The target is a SpoVG family protein from Candidatus Saccharibacteria.

Target sequence: MTVSEVNITPVKPTDGLVAFANCVIDGQLYVGSLGVHQLLNGTGYRITYPTKRIGSRQLNYFHPVTKEAGKLIEQAVVAKCIELFERSDEQYDRHSKTTHTRT

Starting minibinder: SNITLREAHRILVRILNRLIREGKLTVKSFLSSVEREAPDIPFFPMKEIESLTRAVEKEVNKRASPKDRKKVKALLNILKFYVLAWKRENQ

This is the structural model for those sequences.
Amino acid sequence: MTVSEVNITPVKPTDGLVAFANCVIDGQLYVGSLGVHQLLNGTGYRITYPTKRIGSRQLNYFHPVTKEAGKLIEQAVVAKCIELFERSDEQYDRHSKTTHTRT
Amino acid sequence: SNITLREAHRILVRILNRLIREGKLTVKSFLSSVEREAPDIPFFPMKEIESLTRAVEKEVNKRASPKDRKKVKALLNILKFYVLAWKRENQ
Repeated sequence: MTVSEVNITPVKPTDGLVAFANCVIDGQLYVGSLGVHQLLNGTGYRITYPTKRIGSRQLNYFHPVTKEAGKLIEQAVVAKCIELFERSDEQYDRHSKTTHTRT
Repeated sequence: SNITLREAHRILVRILNRLIREGKLTVKSFLSSVEREAPDIPFFPMKEIESLTRAVEKEVNKRASPKDRKKVKALLNILKFYVLAWKRENQ
């Protein structure tokens, strides 16, 4: 199973929810509205699948049916978050050090 | 008209140190403090937000416990998402 075209859309944070994600499965199925949560225990991000309320129950609109599929989707989304924010931190850190001394 | 980066740095350090002392390193407490005490932070370019959050983390972590350092890092990363979302809403 291939996960591609990962896109991250930041939202005003609510507790740990910081963004929504979308991606394409096997180049064929678009999945969206994945919640992206920043963990406060210092261990990166996790994802949640979109739900609707029916009576007292919360039901997923969709979800992986294997642990492996769920892991691949989460790894792809988390890797994109790291690329967008950790890479920018490292790049910014080099730029900031140079900028402190620039004319 | 707005605050300087130096003032934003000082306010963020003050907020985080206070929340550490109070045992309130939570998303709600942190962001509500930012909105109240430094409402102009989202006006900075993201380039400056990245530099600001890194400098704040470095200063707070001088005295913070390992557990609190993890929370401070996460909260400052959450601030980046807050600013990005604010900019999308107000472009």

Every structure and binding outcome here comes from computed predictions rather than measurements.

## Lys70 and Ile78

The binder's Lys70 rests against the target's Asn41 and Gly42, and its Ile78 against Pro13, Val18 and Gln38. How would a variant carrying Lys70Arg/Ile78Phe compare with the starting design?

Its predicted affinity is lower. Arg70 only grazes the target, while Phe78 adds contacts with the target's Gly16 and Leu40. The binder shifts and its Phe81 loses the target's Ala19, so the larger side chains may disturb the fit.

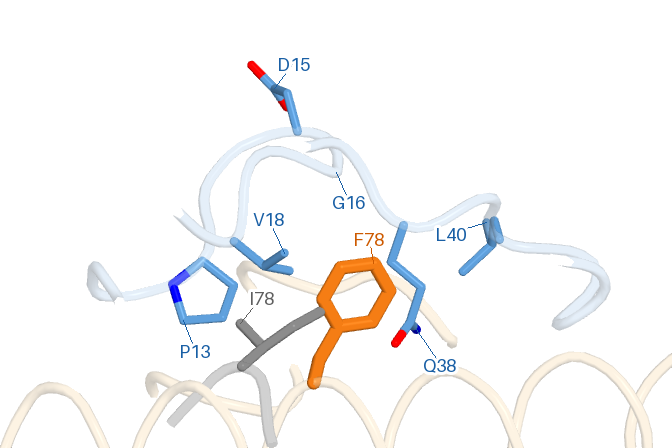
Ile78Phe near the target's Pro13, Val18, Gln38 and Leu40, with the old side chain gray, the new one orange and target residues blue. Dashes in these pictures mark polar contacts in a single prediction; only those that persist from model to model count as bonds in the text.

## Lys71 and Phe81

The binder's Lys71 brushes the target's Leu40, while Phe81 nestles among the target's Pro10, Val18, Ala19, Tyr45 and Phe85. Does Lys71Gly/Phe81Val reduce affinity?

Yes, the predicted drop is large. In a shifted pose, Val81 picks up the target's Pro13 but loses Pro10, Ala19 and Tyr45. Valine is probably too small for this hydrophobic patch, and glycine may also loosen the binder's fourth helix.

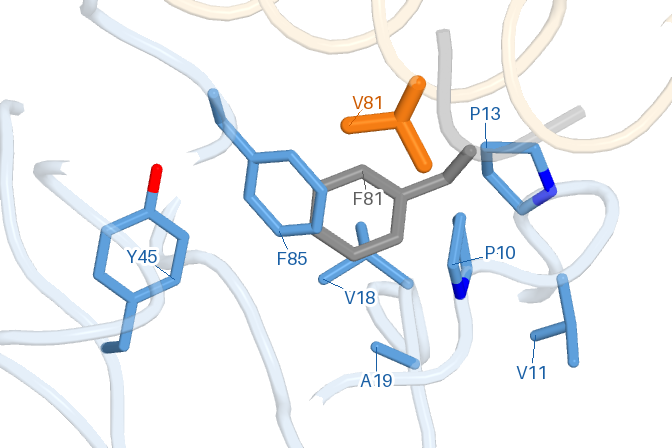
Phe81Val among the target's Pro10, Pro13, Val18, Ala19, Tyr45 and Phe85.

## Thr26 and Glu50

The binder's loop residue Thr26 has no lasting target contact, and Glu50 just reaches the target's Ser88. Would Thr26Arg/Glu50Asp bind better or worse?

Much worse, the prediction says, with no reliable placement on the target. The original contacts are too sparse to explain this.

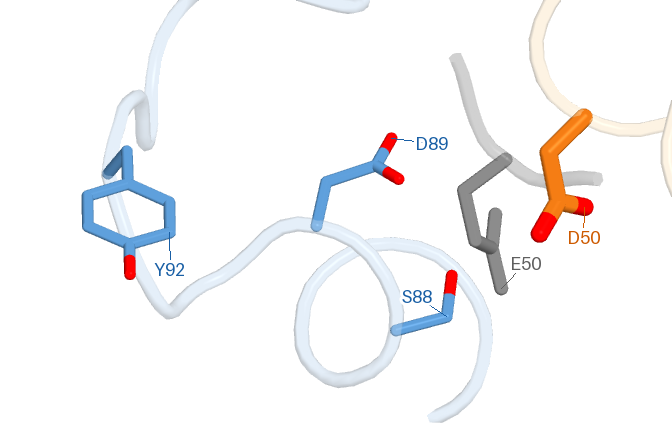
Glu50Asp beside the target's Ser88, Asp89 and Tyr92.

## Met46 and Phe81

The binder's Met46 makes no regular contact with the target, while Phe81 fills the hydrophobic patch. Does Met46Ala/Phe81Met weaken binding?

Yes, predicted binding weakens sharply, and the complex has no dependable structure. Methionine is hydrophobic but flexible, and may be a poor substitute for a flat, rigid ring.

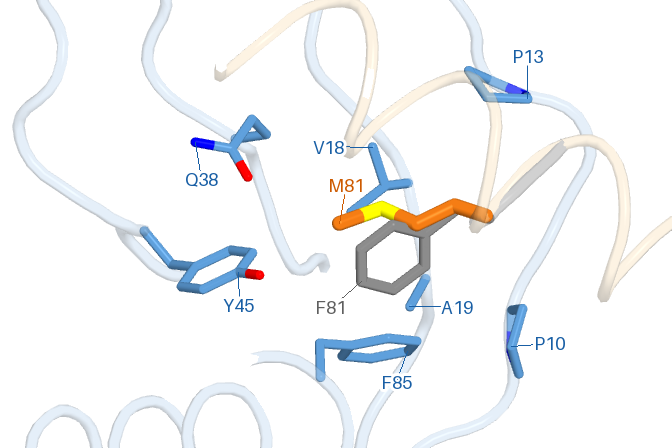
Phe81Met, laid onto the earlier pose, near the target's Pro10, Val18, Tyr45 and Phe85.

## Lys47 and Ala85

The binder's Lys47 has no steady partner on the target, and Ala85 sits against the target's Val11. What happens to affinity with Lys47Glu/Ala85Val?

It is predicted to fall a long way, leaving the pose uncertain. Branched valine suits a helix less well than alanine and may crowd the target, though the charge reversal could also matter.

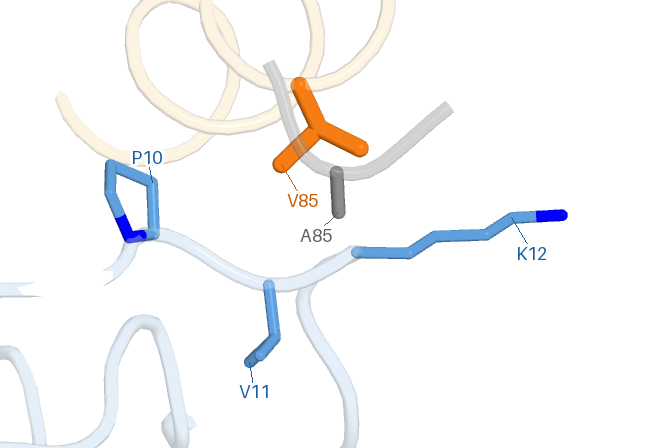
Ala85Val facing the target's Pro10, Val11 and Lys12.

## Lys71 and Ala85

These binder residues lie by the target's Leu40 and Val11, respectively. Does Lys71Leu/Ala85Ile lower affinity?

Yes, computed affinity goes down. Leu71 settles against the target's Leu40, and Ile85 spreads over Pro10, Val11 and Lys12. But the binder's Glu35 loses its salt bridge to Lys12, Tyr82 loses Lys12 too, and Phe81 loses Ala19. Bulk at position 85 seems to come at the expense of nearby contacts.

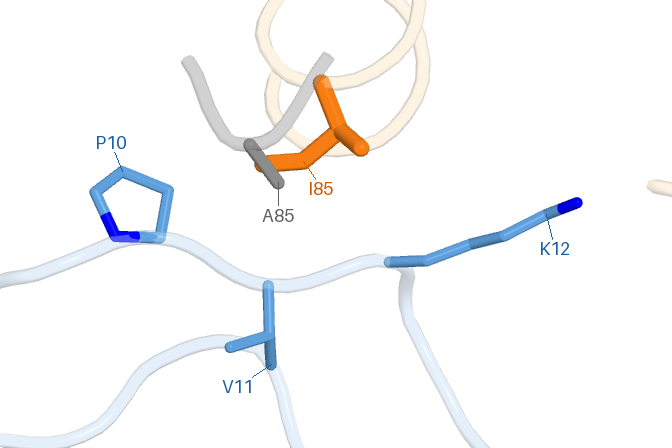
Ala85Ile alongside the target's Pro10, Val11 and Lys12.

## Arg54 and Arg88

The binder's Arg54 forms a salt bridge with the target's Asp89, and Arg88 hydrogen bonds to the backbone of the target's Pro10. Would Arg54Gln/Arg88Met bind more or less tightly?

Far less tightly in the model, which finds no convincing pose. Glutamine has no charge for a salt bridge and methionine's side chain cannot donate a hydrogen bond, so either loss could be responsible.

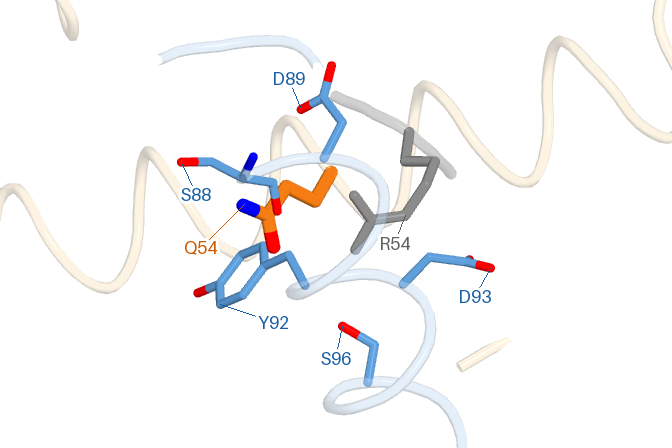
Arg54Gln, laid onto the earlier pose, near the target's Asp89, Tyr92 and Asp93.

## Positions 46 and 81

The binder's Met46 stays largely clear of the target, while Phe81 touches Val18, Tyr45 and their neighbors. Does Met46Pro/Phe81Val loosen the interaction?

Yes, a severe loss is predicted, with no trustworthy binding position. Valine likely underfills the patch, and proline may alter the start of the binder's third helix.

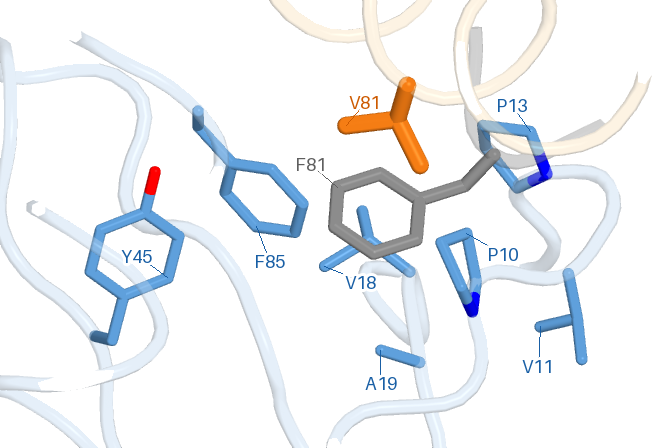
Phe81Val with the target's Pro10, Val18, Ala19, Tyr45 and Phe85.

## Leu25 and Phe81

The binder's Leu25 skims the target's Leu40 from a loop, and Phe81 occupies the hydrophobic patch. How does Leu25Trp/Phe81Val compare with the working design, still the starting sequence?

Its expected affinity is lower. Trp25 also only skims Leu40, the binder shifts, and Val81 again misses the target's Pro10, Ala19 and Tyr45. Valine's poor showing with different partner edits suggests that the ring matters.

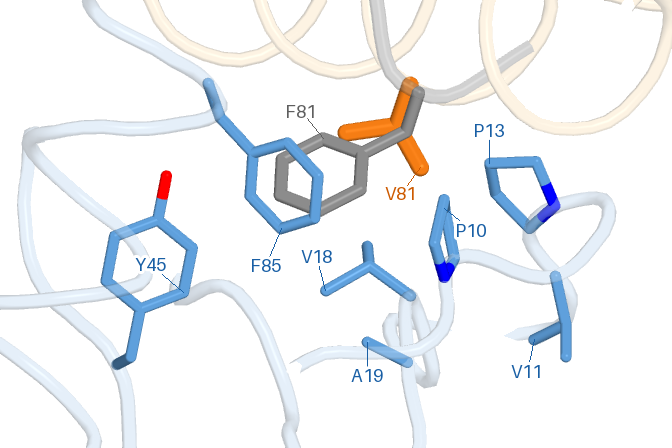
Phe81Val set against the target's Pro10, Pro13, Val18, Tyr45 and Phe85.

## Lys47 and Phe81

The binder's Lys47 has no consistent target contact, whereas Phe81 meets a largely nonpolar surface. Does Lys47Tyr/Phe81His cost affinity?

Yes, a great deal by prediction, and the pose is unresolved. Histidine keeps a ring, but a smaller, polar one whose nitrogens may be costly to bury here.

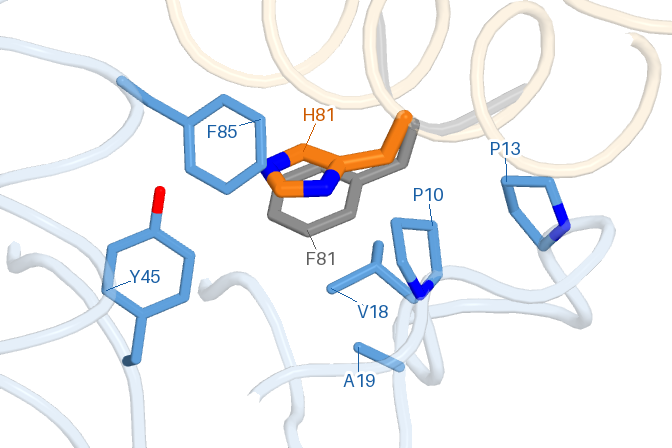
Phe81His, laid onto the earlier pose, among the target's Val18, Ala19, Tyr45 and Phe85.

## Glu48 and Ala85

The binder's Glu48 does not steadily engage the target, and Ala85 touches the target's Val11. Would Glu48Lys/Ala85Met bind better or worse?

Modelled binding is far worse, without a credible pose. Methionine is unbranched, so if position 85 is the cause, size is the likelier problem it shares with valine and isoleucine.

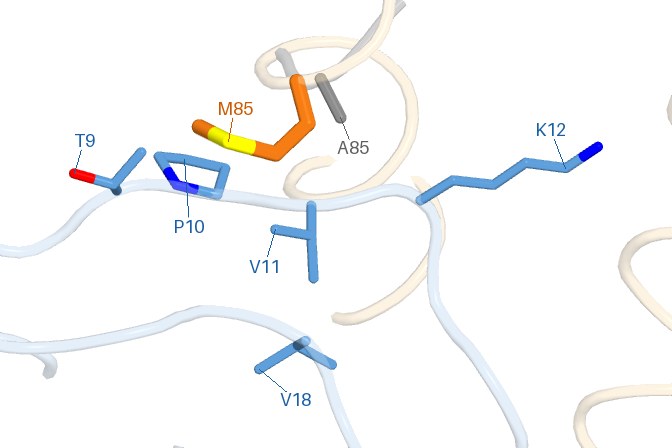
Ala85Met, laid onto the earlier pose, by the target's Pro10, Val11 and Lys12.

## Positions 54 and 88

The binder's arginines here bond to the target's Asp89 and the Pro10 backbone, respectively. Does Arg54Gln/Arg88His weaken binding?

Yes, it is predicted to be much weaker, with no well-defined complex. Histidine can donate a hydrogen bond but may lack the reach. Both variants at position 88 also carry Arg54Gln, so the effects cannot be separated.

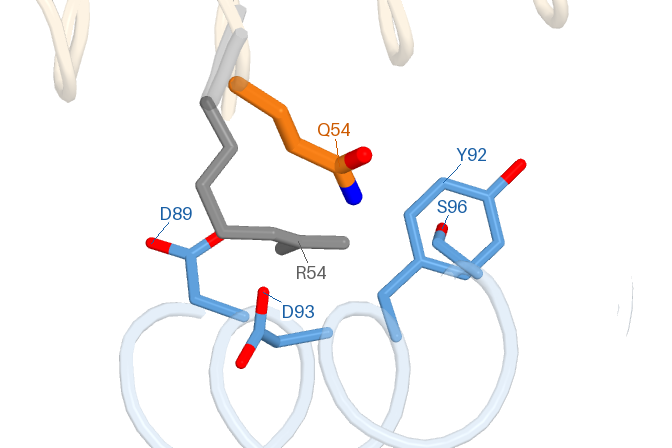
Arg54Gln, laid onto the earlier pose, opposite the target's Asp89, Tyr92 and Asp93.

## Glu48 and Phe81

The binder's Glu48 has no stable target contact, and Phe81 lies among the target's Val18, Ala19 and Tyr45. Where would Glu48Ala/Phe81Tyr leave affinity?

Far lower, according to the prediction, and the binder cannot be placed reliably. Tyrosine adds just a hydroxyl, which may find neither room nor a partner. The patch seems selective for both shape and polarity, though position 81 never changes alone.

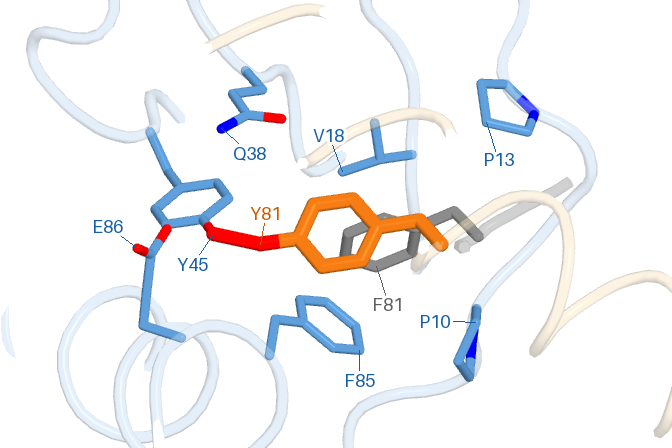
Phe81Tyr near the target's Pro10, Val18, Gln38, Tyr45 and Phe85.

## Phe44 and Lys71

The binder's loop residue Phe44 makes no lasting target contact, and Lys71 grazes the target's Leu40. Does Phe44Leu/Lys71Ile reduce affinity?

No, predicted affinity rises, and this variant becomes the working design. Neither edited residue gains a contact, but the pose shifts. The binder's Glu50 and Lys80 now meet the target's Phe85, and Phe81 trades the target's Pro10 for Cys81. The benefit appears indirect and cannot be assigned to either edit.

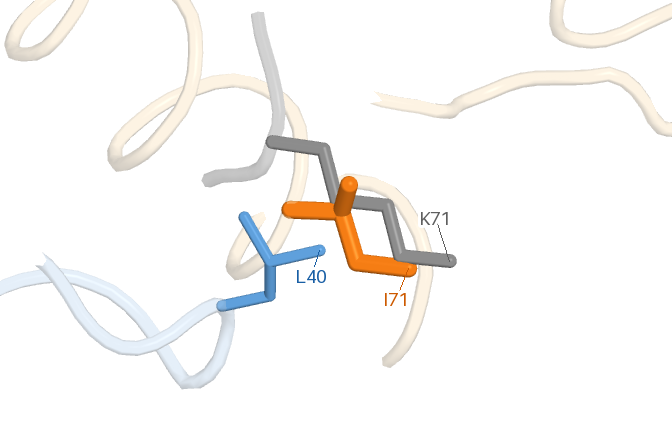
Lys71Ile next to the target's Leu40.

## Leu44 and Ala74

In the new working design, the binder's Leu44 has no regular target contact, and Ala74 fits against the target's Gln38, Leu40 and Gly42. Would Leu44Phe/Ala74Leu bind better or worse?

Far worse, as computed. Leu74 gains a backbone hydrogen bond to the target's Gln38, but the pose moves: binder positions 70, 73 and 74 all lose the target's Gly42, and the binder's Glu50 approaches the like-charged Asp89. Leucine may wedge the target's loop away, though restoring Phe44 could contribute.

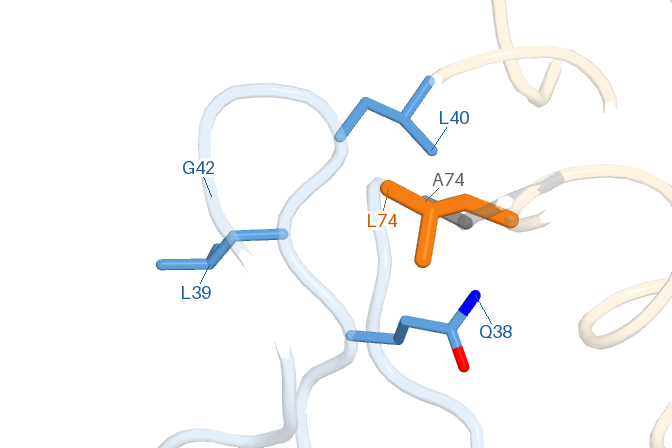
Ala74Leu beside the target's Gln38, Leu40 and Gly42.

## Thr4 and Glu50

The binder's Thr4 has no steady hold on the target, while Glu50 leans on the target's Phe85. Does Thr4Ser/Glu50Asn weaken binding?

No, it strengthens predicted binding, and both edits join the working design. Asn50 only brushes the target's Phe85 and Asp89, but the pose adjusts so that the binder's Met46 contacts Ser88 and Asp89, with a backbone hydrogen bond to the latter. Removing a negative charge near Asp89 plausibly helps, consistent with the poor earlier variant containing Asp50, though neither edit is tested alone.

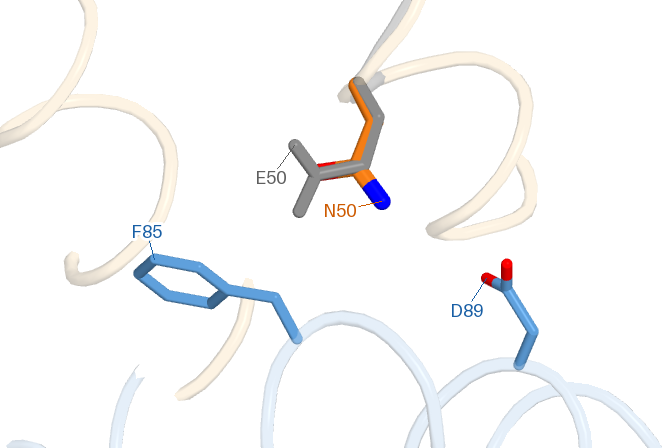
Glu50Asn by the target's Phe85 and Asp89, with the old binder laid onto the new pose.

## Pro45 and Lys70

The binder's Pro45 lightly touches the target's Asp89 and Asp93. Lys70 contacts the target's Asn41 and shares a backbone-to-backbone hydrogen bond with Gly42. How would Pro45Ser/Lys70Pro compare?

Predicted affinity is roughly unchanged, and the working design stays. Pro70 keeps both interactions, suggesting that they do not need lysine's charge. Ser45 drifts off the target, the binder's Met46 loses its hydrogen bond and Lys87 loses the target's Tyr92, with little apparent net cost.

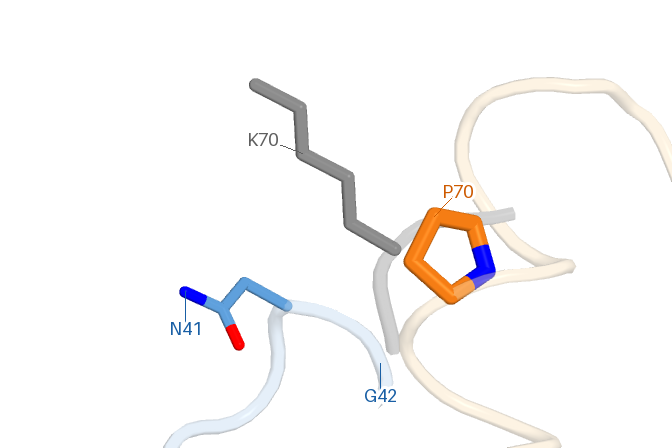
Lys70Pro at the target's Asn41 and Gly42.

## Lys47 and Lys80

The binder's Lys47 now lies against the target's Asp89 and hydrogen bonds to it through the backbone, while Lys80 rests on the target's Phe85. Does Lys47Leu/Lys80Phe lower affinity?

Yes, modelled affinity falls. Phe80 adds the target's Leu84 and Leu47 meets Tyr92, but binder positions 46 and 47 both let go of Asp89. The added hydrophobic contact apparently fails to repay that polar loss.

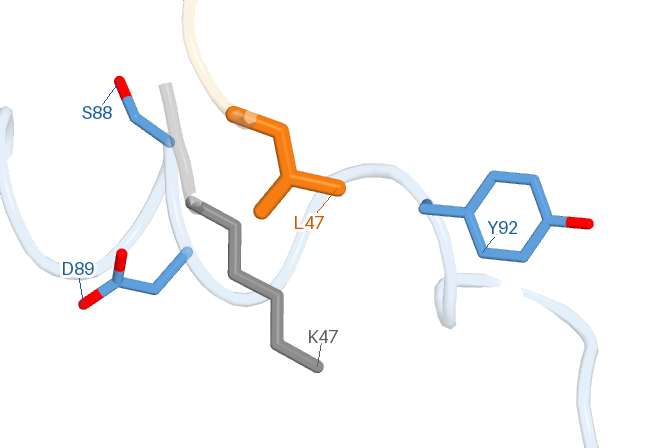
Lys47Leu near the target's Ser88, Asp89 and Tyr92.

## Lys47 and Asn77

The binder's Lys47 engages the target's Asp89, and Asn77 hydrogen bonds to the target's Gln38 and Tyr45. Would Lys47Tyr/Asn77Met bind better or worse?

Worse, in the prediction. Tyr47 has no lasting contact, Met77 touches Gln38 without the hydrogen bonds, and the binder's Ile78 loses the target's Val18. Each edit removes polar interactions, so both may contribute.

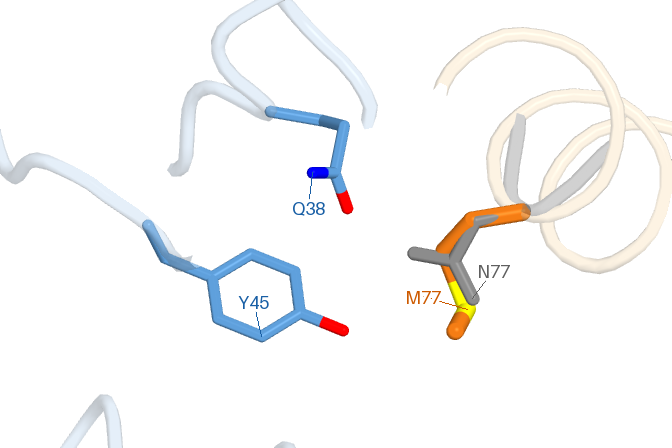
Asn77Met by the target's Gln38 and Tyr45, with the old binder laid onto the new pose.

## What the target wants

The best design carries Thr4Ser/Phe44Leu/Glu50Asn/Lys71Ile. It is predicted to bind far better than the start, with a confidently modelled interface.

Final sequence: SNISLREAHRILVRILNRLIREGKLTVKSFLSSVEREAPDIPFLPMKEINSLTRAVEKEVNKRASPKDRKIVKALLNILKFYVLAWKRENQ

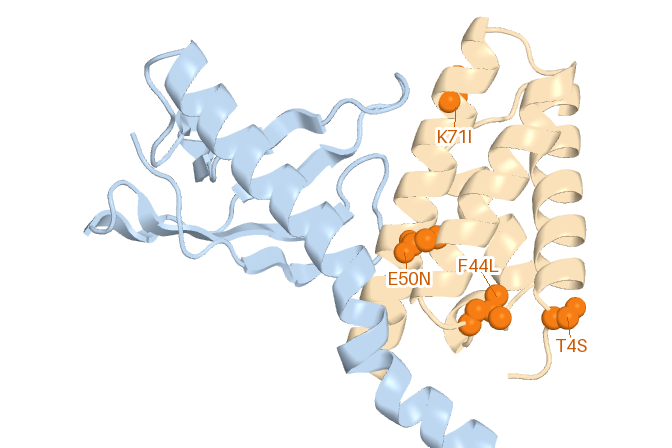
The whole final complex, with the target pale blue, the binder pale orange and side chains that differ from the start as orange spheres.

Edits were made in pairs, so preferences at single positions are inferences. The predictions favor a binder whose fourth helix carries most of the interface. It presents Phe81 to the target's Val18, Ala19, Tyr45, Cys81 and Phe85, with Ile78 against the target's Pro13, Val18 and Gln38. Small residues suit binder positions 74 and 85, which lie close to the target's Gly42 and Val11, respectively.

Around this core, the predictions favor keeping the binder's polar links: Asn77 to Gln38 and Tyr45, Arg88 to the Pro10 backbone, and Glu35 to Lys12. Near the target's Asp89, they favor Met46 and Lys47 with their backbone hydrogen bonds, and a neutral residue at binder position 50. The binder's Arg54 is prudent to keep, although its salt bridge is not among the final contacts.

They disfavor smaller, flexible or more polar replacements for the binder's Phe81, extra bulk at positions 74, 78 and 85, and trading hydrogen bonds for hydrophobic contact. Above all, the predictions favor edits that let the whole binder seat well, even when the edited side chains hardly touch the target.